# Fitting an antibody to a bacteriophage protein

How can one binding surface suit acidic side chains, exposed backbone and nonpolar groups all at once? That is the problem posed by this loop-rich site on a bacteriophage protein from Burkholderiaceae. All structures here are modeled, and the effects on binding are estimates that no experiment has tested.

Target: MNVVEIKSCESQTTLSLSLYSGDEDEVRFLATISGAPFTGEILASTYVSGPPTALFDAMAASWTGWSGPKCWHAIDGELPLTATTTSLGKVTLIVEMRAASGDYTDTATATLKLEAGSLDRIADDVRSLFSA

Starting antibody Fv: VH: QVQLVQSGAEVKKPGASVKVSCKASGYTSTDYVAHWVRQAPGQGLEWMGYINMLWSYKSYHQNFKDRVTMTRDTSISTAYMELSRLRSDDTAVYYCARSLYSPDLRIWMVIWGQGTTVTVSS VL: DIVMSQSPSSLSASVGDRVTITCKSSQSILYESRGKDLLAWYQQKPGKSPKLLIYWASTRASGVPDRFSGSGSGTDFTLTISSLQPEDFATYYCQQGRKPYTFGQGTKLEIK

Co-folded model of the target and the binder:
Amino acid sequence: MNVVEIKSCESQTTLSLSLYSGDEDEVRFLATISGAPFTGEILASTYVSGPPTALFDAMAASWTGWSGPKCWHAIDGELPLTATTTSLGKVTLIVEMRAASGDYTDTATATLKLEAGSLDRIADDVRSLFSA
Amino acid sequence: QVQLVQSGAEVKKPGASVKVSCKASGYTSTDYVAHWVRQAPGQGLEWMGYINMLWSYKSYHQNFKDRVTMTRDTSISTAYMELSRLRSDDTAVYYCARSLYSPDLRIWMVIWGQGTTVTVSS
Amino acid sequence: DIVMSQSPSSLSASVGDRVTITCKSSQSILYESRGKDLLAWYQQKPGKSPKLLIYWASTRASGVPDRFSGSGSGTDFTLTISSLQPEDFATYYCQQGRKPYTFGQGTKLEIK
Repeated sequence: MNVVEIKSCESQTTLSLSLYSGDEDEVRFLATISGAPFTGEILASTYVSGPPTALFDAMAASWTGWSGPKCWHAIDGELPLTATTTSLGKVTLIVEMRAASGDYTDTATATLKLEAGSLDRIADDVRSLFSA
Repeated sequence: QVQLVQSGAEVKKPGASVKVSCKASGYTSTDYVAHWVRQAPGQGLEWMGYINMLWSYKSYHQNFKDRVTMTRDTSISTAYMELSRLRSDDTAVYYCARSLYSPDLRIWMVIWGQGTTVTVSS
Repeated sequence: DIVMSQSPSSLSASVGDRVTITCKSSQSILYESRGKDLLAWYQQKPGKSPKLLIYWASTRASGVPDRFSGSGSGTDFTLTISSLQPEDFATYYCQQGRKPYTFGQGTKLEIK
């Protein structure tokens, strides 16, 4: 598996994850937002944070809902992911993109809505991407 | 000011398990990494692994991978390390240590617990 | 595993002396994303837990006296104590930040 696509159930907004490079210590991957009013892409690292697999596994394990946010972010803050439940079987996934270093202050944010019934498949896809 | 307080000393027989707790007190974010490091008598420091407190990602040193389990309970700001199938050479002081939230300190072992002595004797 | 070799294993020095401790990694520990070396120094006094002195090879941790400094890059690193004080009797460890994290074997500093 080379690319995982996570599409919002309420719009065309799509988060795509694909491997860029890596070793046992770190995987670098591309995160792309498309189908929204803008497109964006950022290179993120699993260094120390581990892959975002942990977030999607936790969402799937709690598919009936949870209180507060579930989070993952790359160690330098370039790709914050935040998941909250709204009501009955819906998840809001907020994807932020920021420069990992330098004086850049520009950010981009996209919001995806996910069905609880799709969380297992999404988690499986993400896990498969980062296991390769 | 953040402090880490570890559970008390343990004496165990070979083959048993030990579970050490590490509670953070004071104001603290849960967005940090908790490390476990041990030190056998008269020896240097040995890193065992870490757990991310917020999303529970774990990374264990190969030497402990089959015997160590690291867990956490964010509701009480506590990390746990369990070591199973204990041997006499597991006798050591076990430290927890944590990172801080700021980007410069997120990967480093900044705050250390007082240590927990585990003695394994037949 | 990245091996961290400290030198010397022990030394004795007098109050006021300048002391240097070296640490060599078996391979580069540069974190390319930040252009900084993944190296920390710790002080451990007898019966106490370690205390972070230096991180990112040369950055002094909060509350650490100015007499402590770190330098070096790539594979060769140095901890310097510019004017040794009686409270500096301790064992010093370097530590590299690639997984699995490894420590040097330690340098025991004794005050004459």

Numbering is sequential along each chain. Antibody residues are marked heavy or light, and all others belong to the target. Each mutant is made from, and compared with, the best design so far, called the template.

## Mutant 1

Q: What do heavy Y50->I and light Y101->L do?

A: Predicted affinity falls. Heavy I50 still lies against target V48 but has no hydroxyl to hydrogen-bond with its backbone. Light position 101 only grazes the target before and after. Neither mutation can be blamed alone.

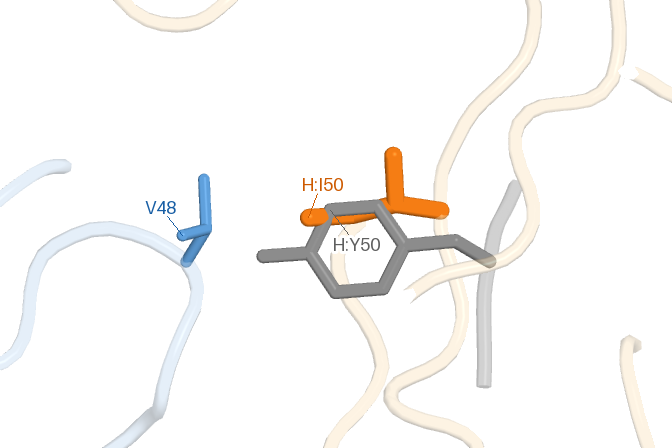
Heavy Y50->I is shown with the old side chain gray, the new one orange and target V48 blue. The close-ups each come from a single predicted structure, whose polar contacts are dashed; the description keeps to bonds found in a majority of the models.

## Mutant 2

Q: How do light Y31->F and light R34->N fare in CDR-L1?

A: They are expected to reduce affinity. Light F31 keeps contact with target Y47 and adds E26 and I75, but neutral light N34 gives up the salt bridge to D76, a plausible cost.

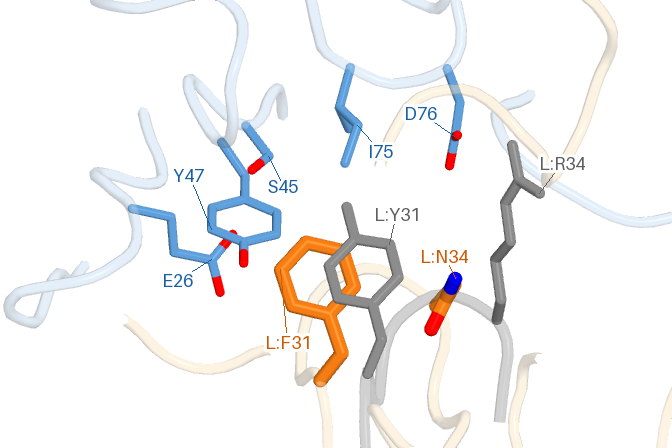
Light Y31->F and light R34->N appear with target E26, Y47, I75 and D76.

## Mutant 3

Q: What happens with light Y31->H alone?

A: The mutant is less likely to bind, by the model. Either ring rests against target Y47. Elsewhere, heavy R106 loses packing against I75 while heavy V33 gains V48, so the contacts offer no clear explanation.

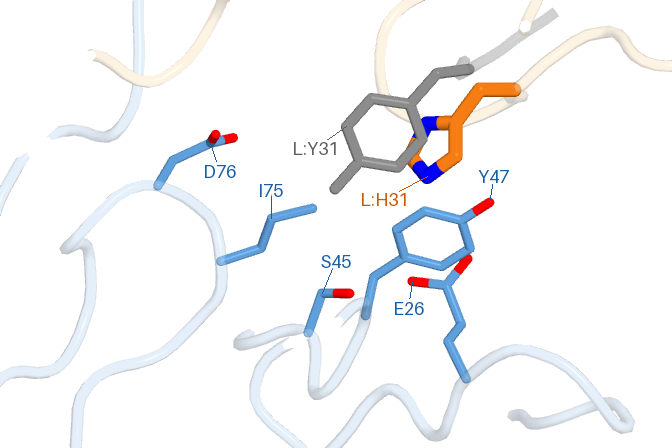
Light Y31->H is drawn with target Y47 and I75.

## Mutant 4

Q: What follows from heavy Y50->F with light R34->E?

A: Predicted affinity falls. Heavy F50 still touches target V48 but cannot hydrogen-bond to it. Light E34 puts a negative charge beside target D76, probably turning attraction into repulsion.

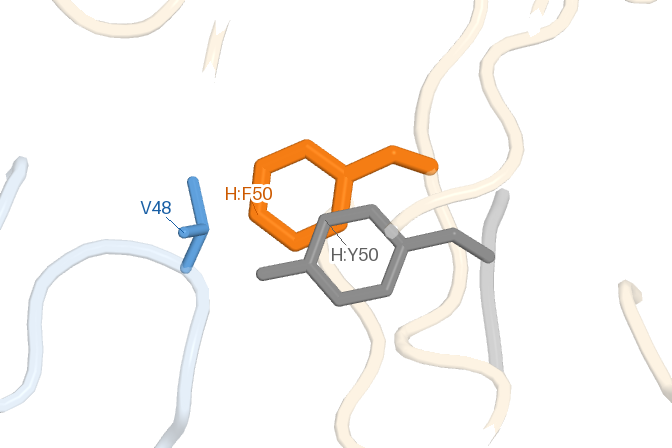
Heavy Y50->F is shown beside target V48.

## Mutant 5

Q: What does light S33->T do?

A: Predicted affinity is about unchanged, and the template stays. Serine brushes target D76, and threonine, one methyl group larger, merely brushes R28 as well.

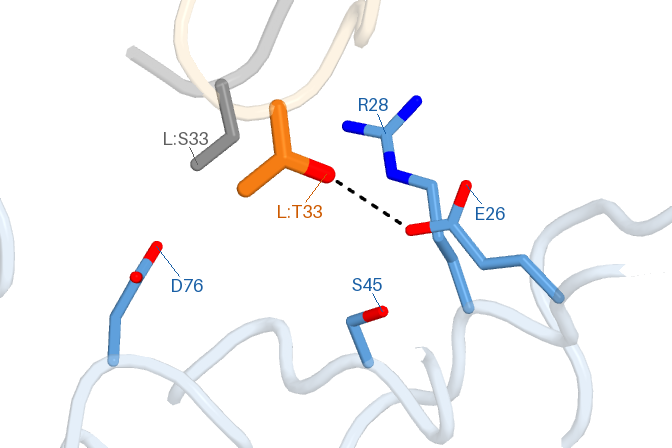
Light S33->T appears with target R28 and D76.

## Mutant 6

Q: How does heavy R106->D fare in CDR-H3?

A: It is expected to reduce affinity. Arginine lies against target H73 and I75, hydrogen-bonding to the former and to the backbone of the latter. Aspartate hardly reaches I75 and seems too short, as well as unable to donate such bonds.

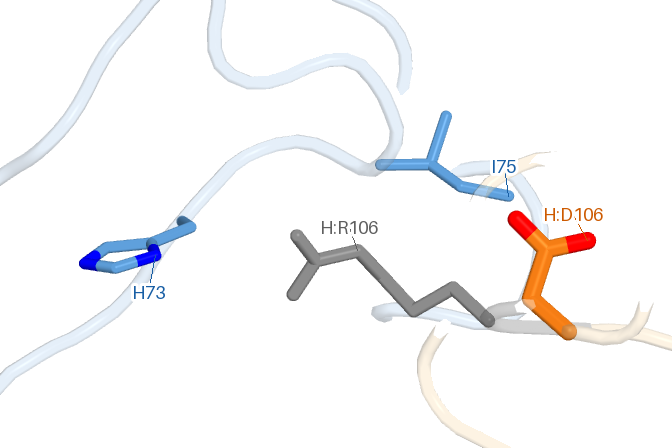
Heavy R106->D is drawn with target H73 and I75.

## Mutant 7

Q: What happens with light P100->K in CDR-L3?

A: Predicted affinity rises, and this mutant becomes the template. Proline makes no lasting contact, whereas lysine forms salt bridges with target E24 and D25 and a backbone hydrogen bond to D25. Matching this acidic loop probably explains the gain, which comes even though heavy Y50 loses its hydrogen bond.

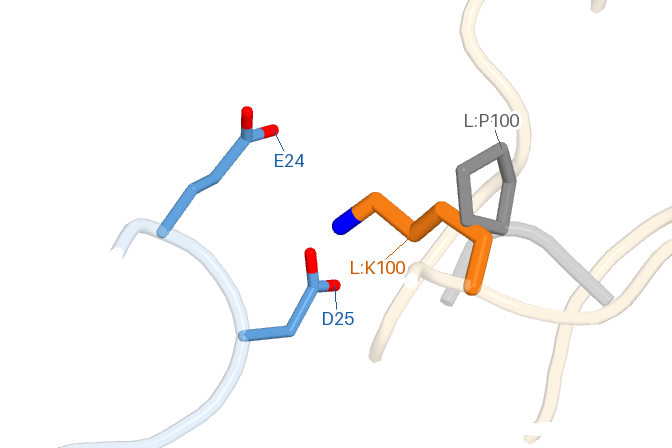
Light P100->K is shown with target E24 and D25.

## Mutant 8

Q: What do heavy Y50->L and light K100->R do together?

A: By the model, binding becomes less likely. Light R100 keeps the salt bridges to target E24 and D25 but loses the backbone hydrogen bond, while heavy L50 loses contact with V48. Either loss could matter.

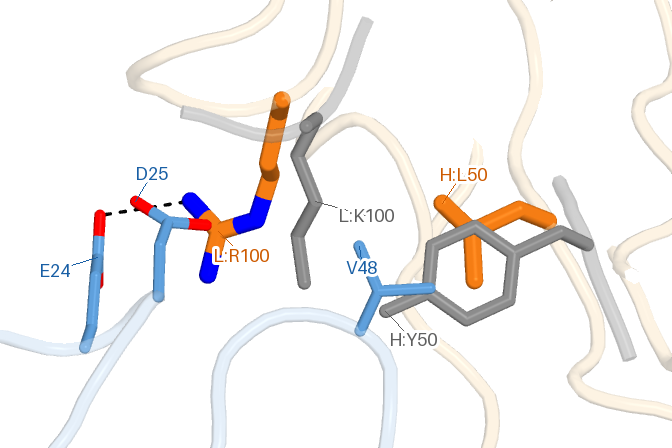
Light K100->R and heavy Y50->L appear with target E24, D25 and V48.

## Mutant 9

Q: How does light S33->T fare alongside light Y101->F?

A: The pair is expected to enhance affinity, and both enter the template. Each position previously only skims the target. Now light T33 meets D76 and forms a backbone hydrogen bond to target S101, while light F101 settles against nonpolar V48. Threonine alone makes little difference in mutant 5, which hints at phenylalanine, though the templates differ.

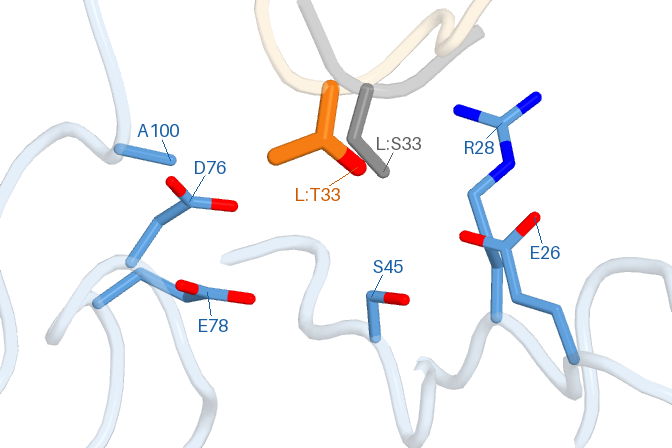
Light S33->T is drawn with target R28, D76 and A100.

## Mutant 10

Q: What follows from light R98->H?

A: Predicted affinity falls. Arginine forms salt bridges with target D23 and E26, whereas histidine only grazes D25 and Y47. Shorter and mostly uncharged, it likely suits this acidic patch poorly.

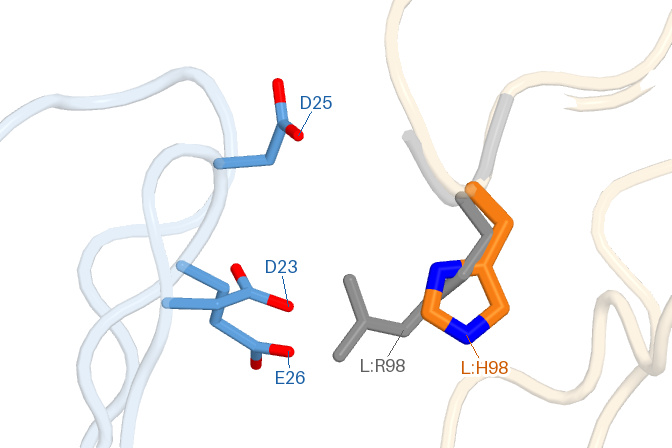
Light R98->H is shown with target D23, D25 and E26.

## Mutant 11

Q: What happens with heavy N52->E and light T33->S?

A: Predicted affinity holds roughly steady, so the template stays. Heavy E52 loses asparagine's hydrogen bond to the target V48 backbone, and light S33 gives up close contact with target D76 and S101. These interactions appear dispensable, or are offset as light Y31 shifts toward S45 and I75.

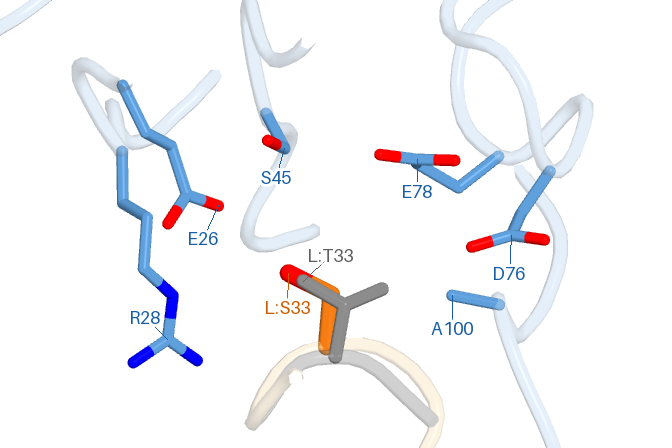
Light T33->S appears with target R28, S45 and D76.

## Mutant 12

Q: What do heavy V33->L and light Y31->I do?

A: This mutant is less likely to bind, by the model. Heavy L33 keeps contact with target V48. Light I31 touches E26 and Y47 but loses tyrosine's hydrogen bond to D76, and a purely nonpolar group may sit poorly among these acids.

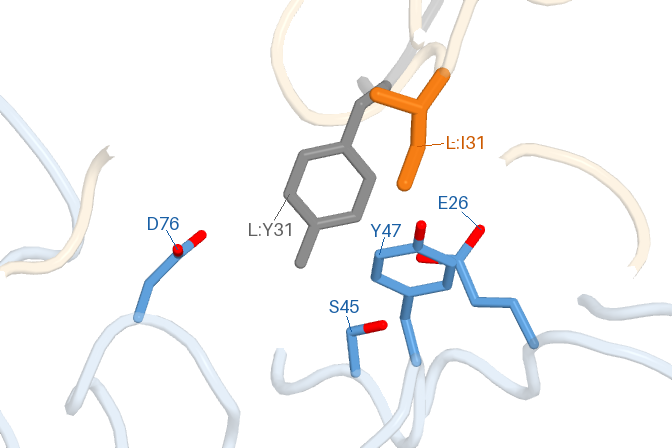
Light Y31->I is drawn with target E26, Y47 and D76.

## Mutant 13

Q: How do light T33->Y and light K100->Y fare?

A: Predicted affinity falls sharply. Light Y33 leaves target D76 for a broad surface including R28, S45 and E78, and hydrogen-bonds to the L43 backbone. Light Y100 loses the salt bridges to E24 and D25. The added packing apparently cannot replace that charge pairing, or is itself unfavorable.

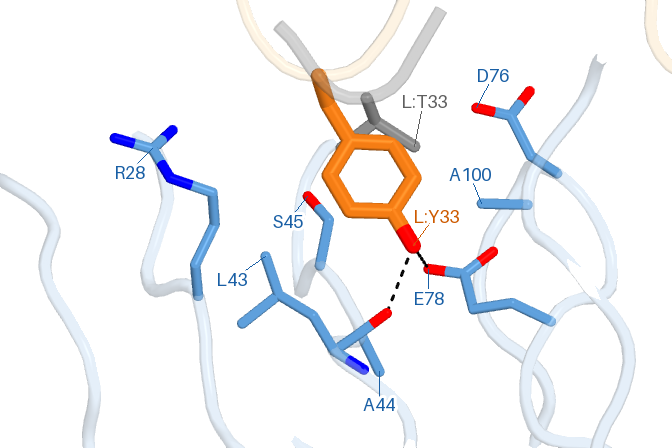
Light T33->Y is shown with target R28, L43, S45 and E78.

## Mutant 14

Q: What follows from heavy Y57->V with heavy I107->L?

A: Little change in affinity is expected, and neither is kept. Heavy V57 retains target S49 and G50 while losing V48 and P51. Heavy L107 covers Y47, V48 and I75 as isoleucine does, suggesting that either shape fits.

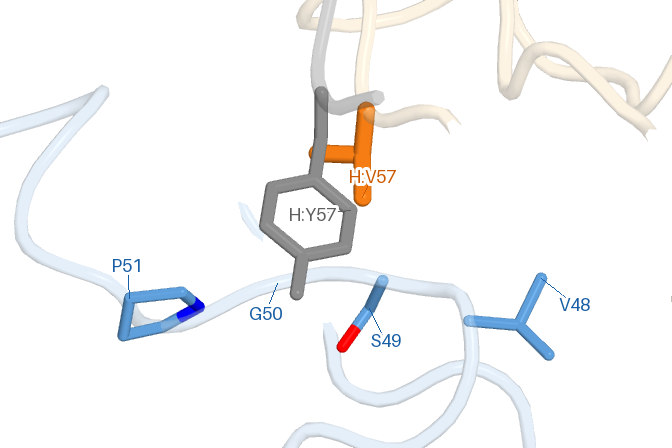
Heavy Y57->V appears with target V48, S49, G50 and P51.

## Mutant 15

Q: What does heavy Y50->P do?

A: It makes binding far less likely, by the model. Contact with target V48 disappears, as do hydrogen bonds from heavy N52 and light Y31. Proline may distort the backbone supporting CDR-H2, besides removing the aromatic ring.

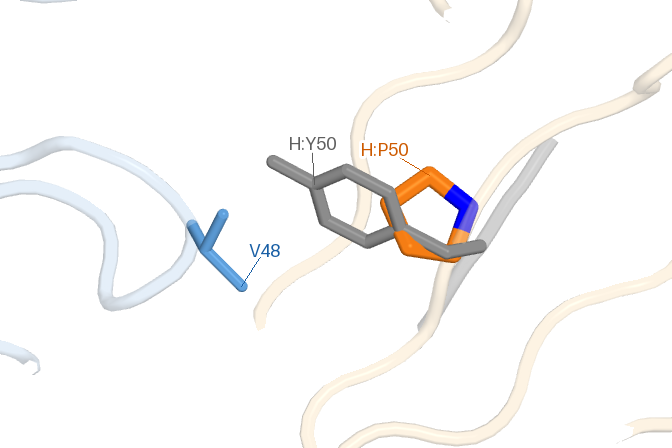
Heavy Y50->P is drawn beside target V48.

## Mutant 16

Q: What happens with light G97->F and light F101->T?

A: They are expected to reduce affinity greatly. Light F97 keeps the backbone hydrogen bond to target Y47 and reaches V48, which light T101 no longer touches. Light K100 also loses its salt bridge to E24, so relocating the ring may disturb CDR-L3.

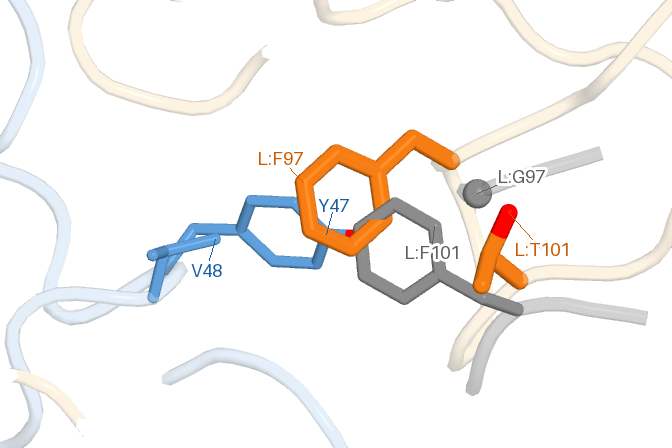
Light G97->F and light F101->T are shown with target Y47 and V48.

## Mutant 17

Q: How do heavy N52->Q and light Y31->R fare?

A: Predicted affinity rises, and both join the template. Heavy Q52 loses the hydrogen bond to the target V48 backbone. Light R31 lies against Y47 as tyrosine does, but forms salt bridges with E26 and D76 and a hydrogen bond to S45. That charge match plausibly helps, although neither mutation is tested alone.

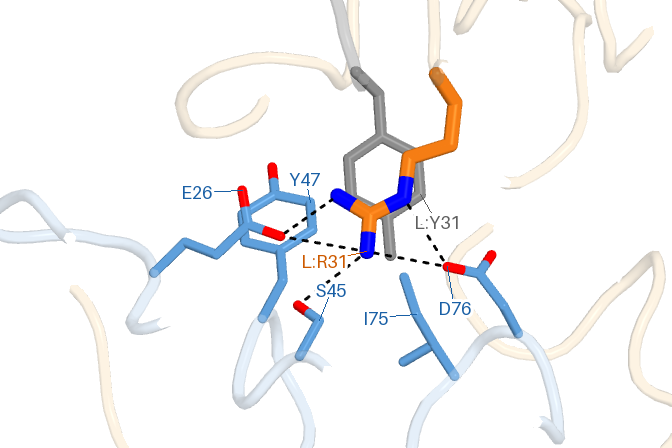
Light Y31->R appears with target E26, S45, Y47 and D76.

## What this target wants

Mutant 17 is the best design overall, with predicted affinity far above the start. It carries heavy N52->Q and light Y31->R, S33->T, P100->K and Y101->F.

Final Fv: VH: QVQLVQSGAEVKKPGASVKVSCKASGYTSTDYVAHWVRQAPGQGLEWMGYIQMLWSYKSYHQNFKDRVTMTRDTSISTAYMELSRLRSDDTAVYYCARSLYSPDLRIWMVIWGQGTTVTVSS VL: DIVMSQSPSSLSASVGDRVTITCKSSQSILRETRGKDLLAWYQQKPGKSPKLLIYWASTRASGVPDRFSGSGSGTDFTLTISSLQPEDFATYYCQQGRKKFTFGQGTKLEIK

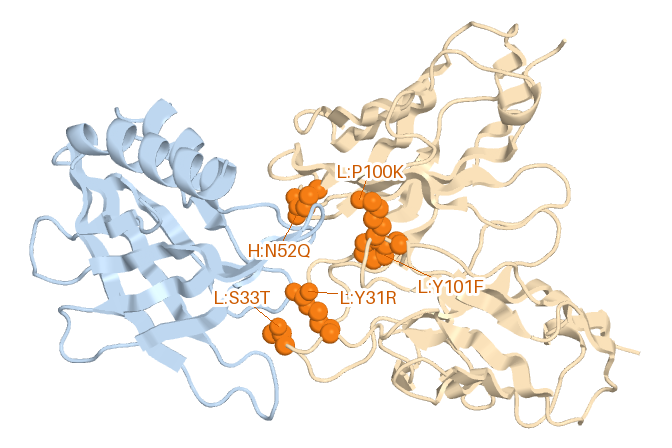
The final complex shows the target in pale blue and the binder in pale orange, with side chains that differ from the start as orange spheres.

The predictions favor long, positively charged side chains at light 31, 34, 98 and 100, facing target E24, D25, E26 and D76, and arginine at heavy 106 against H73 and I75. Single mutations support this most directly at light 98, light 100 and heavy 106.

Around target Y47 and V48, they favor aromatic rings at heavy 50 and light 101, a branched nonpolar residue at heavy 107, and possibly glycine at light 97. Heavy 52 and heavy 57 appear more tolerant, and light 33 accepts serine or threonine.

The changes they disfavor are neutralizing or reversing those positive charges, placing proline at heavy 50, and trading salt bridges for bulk.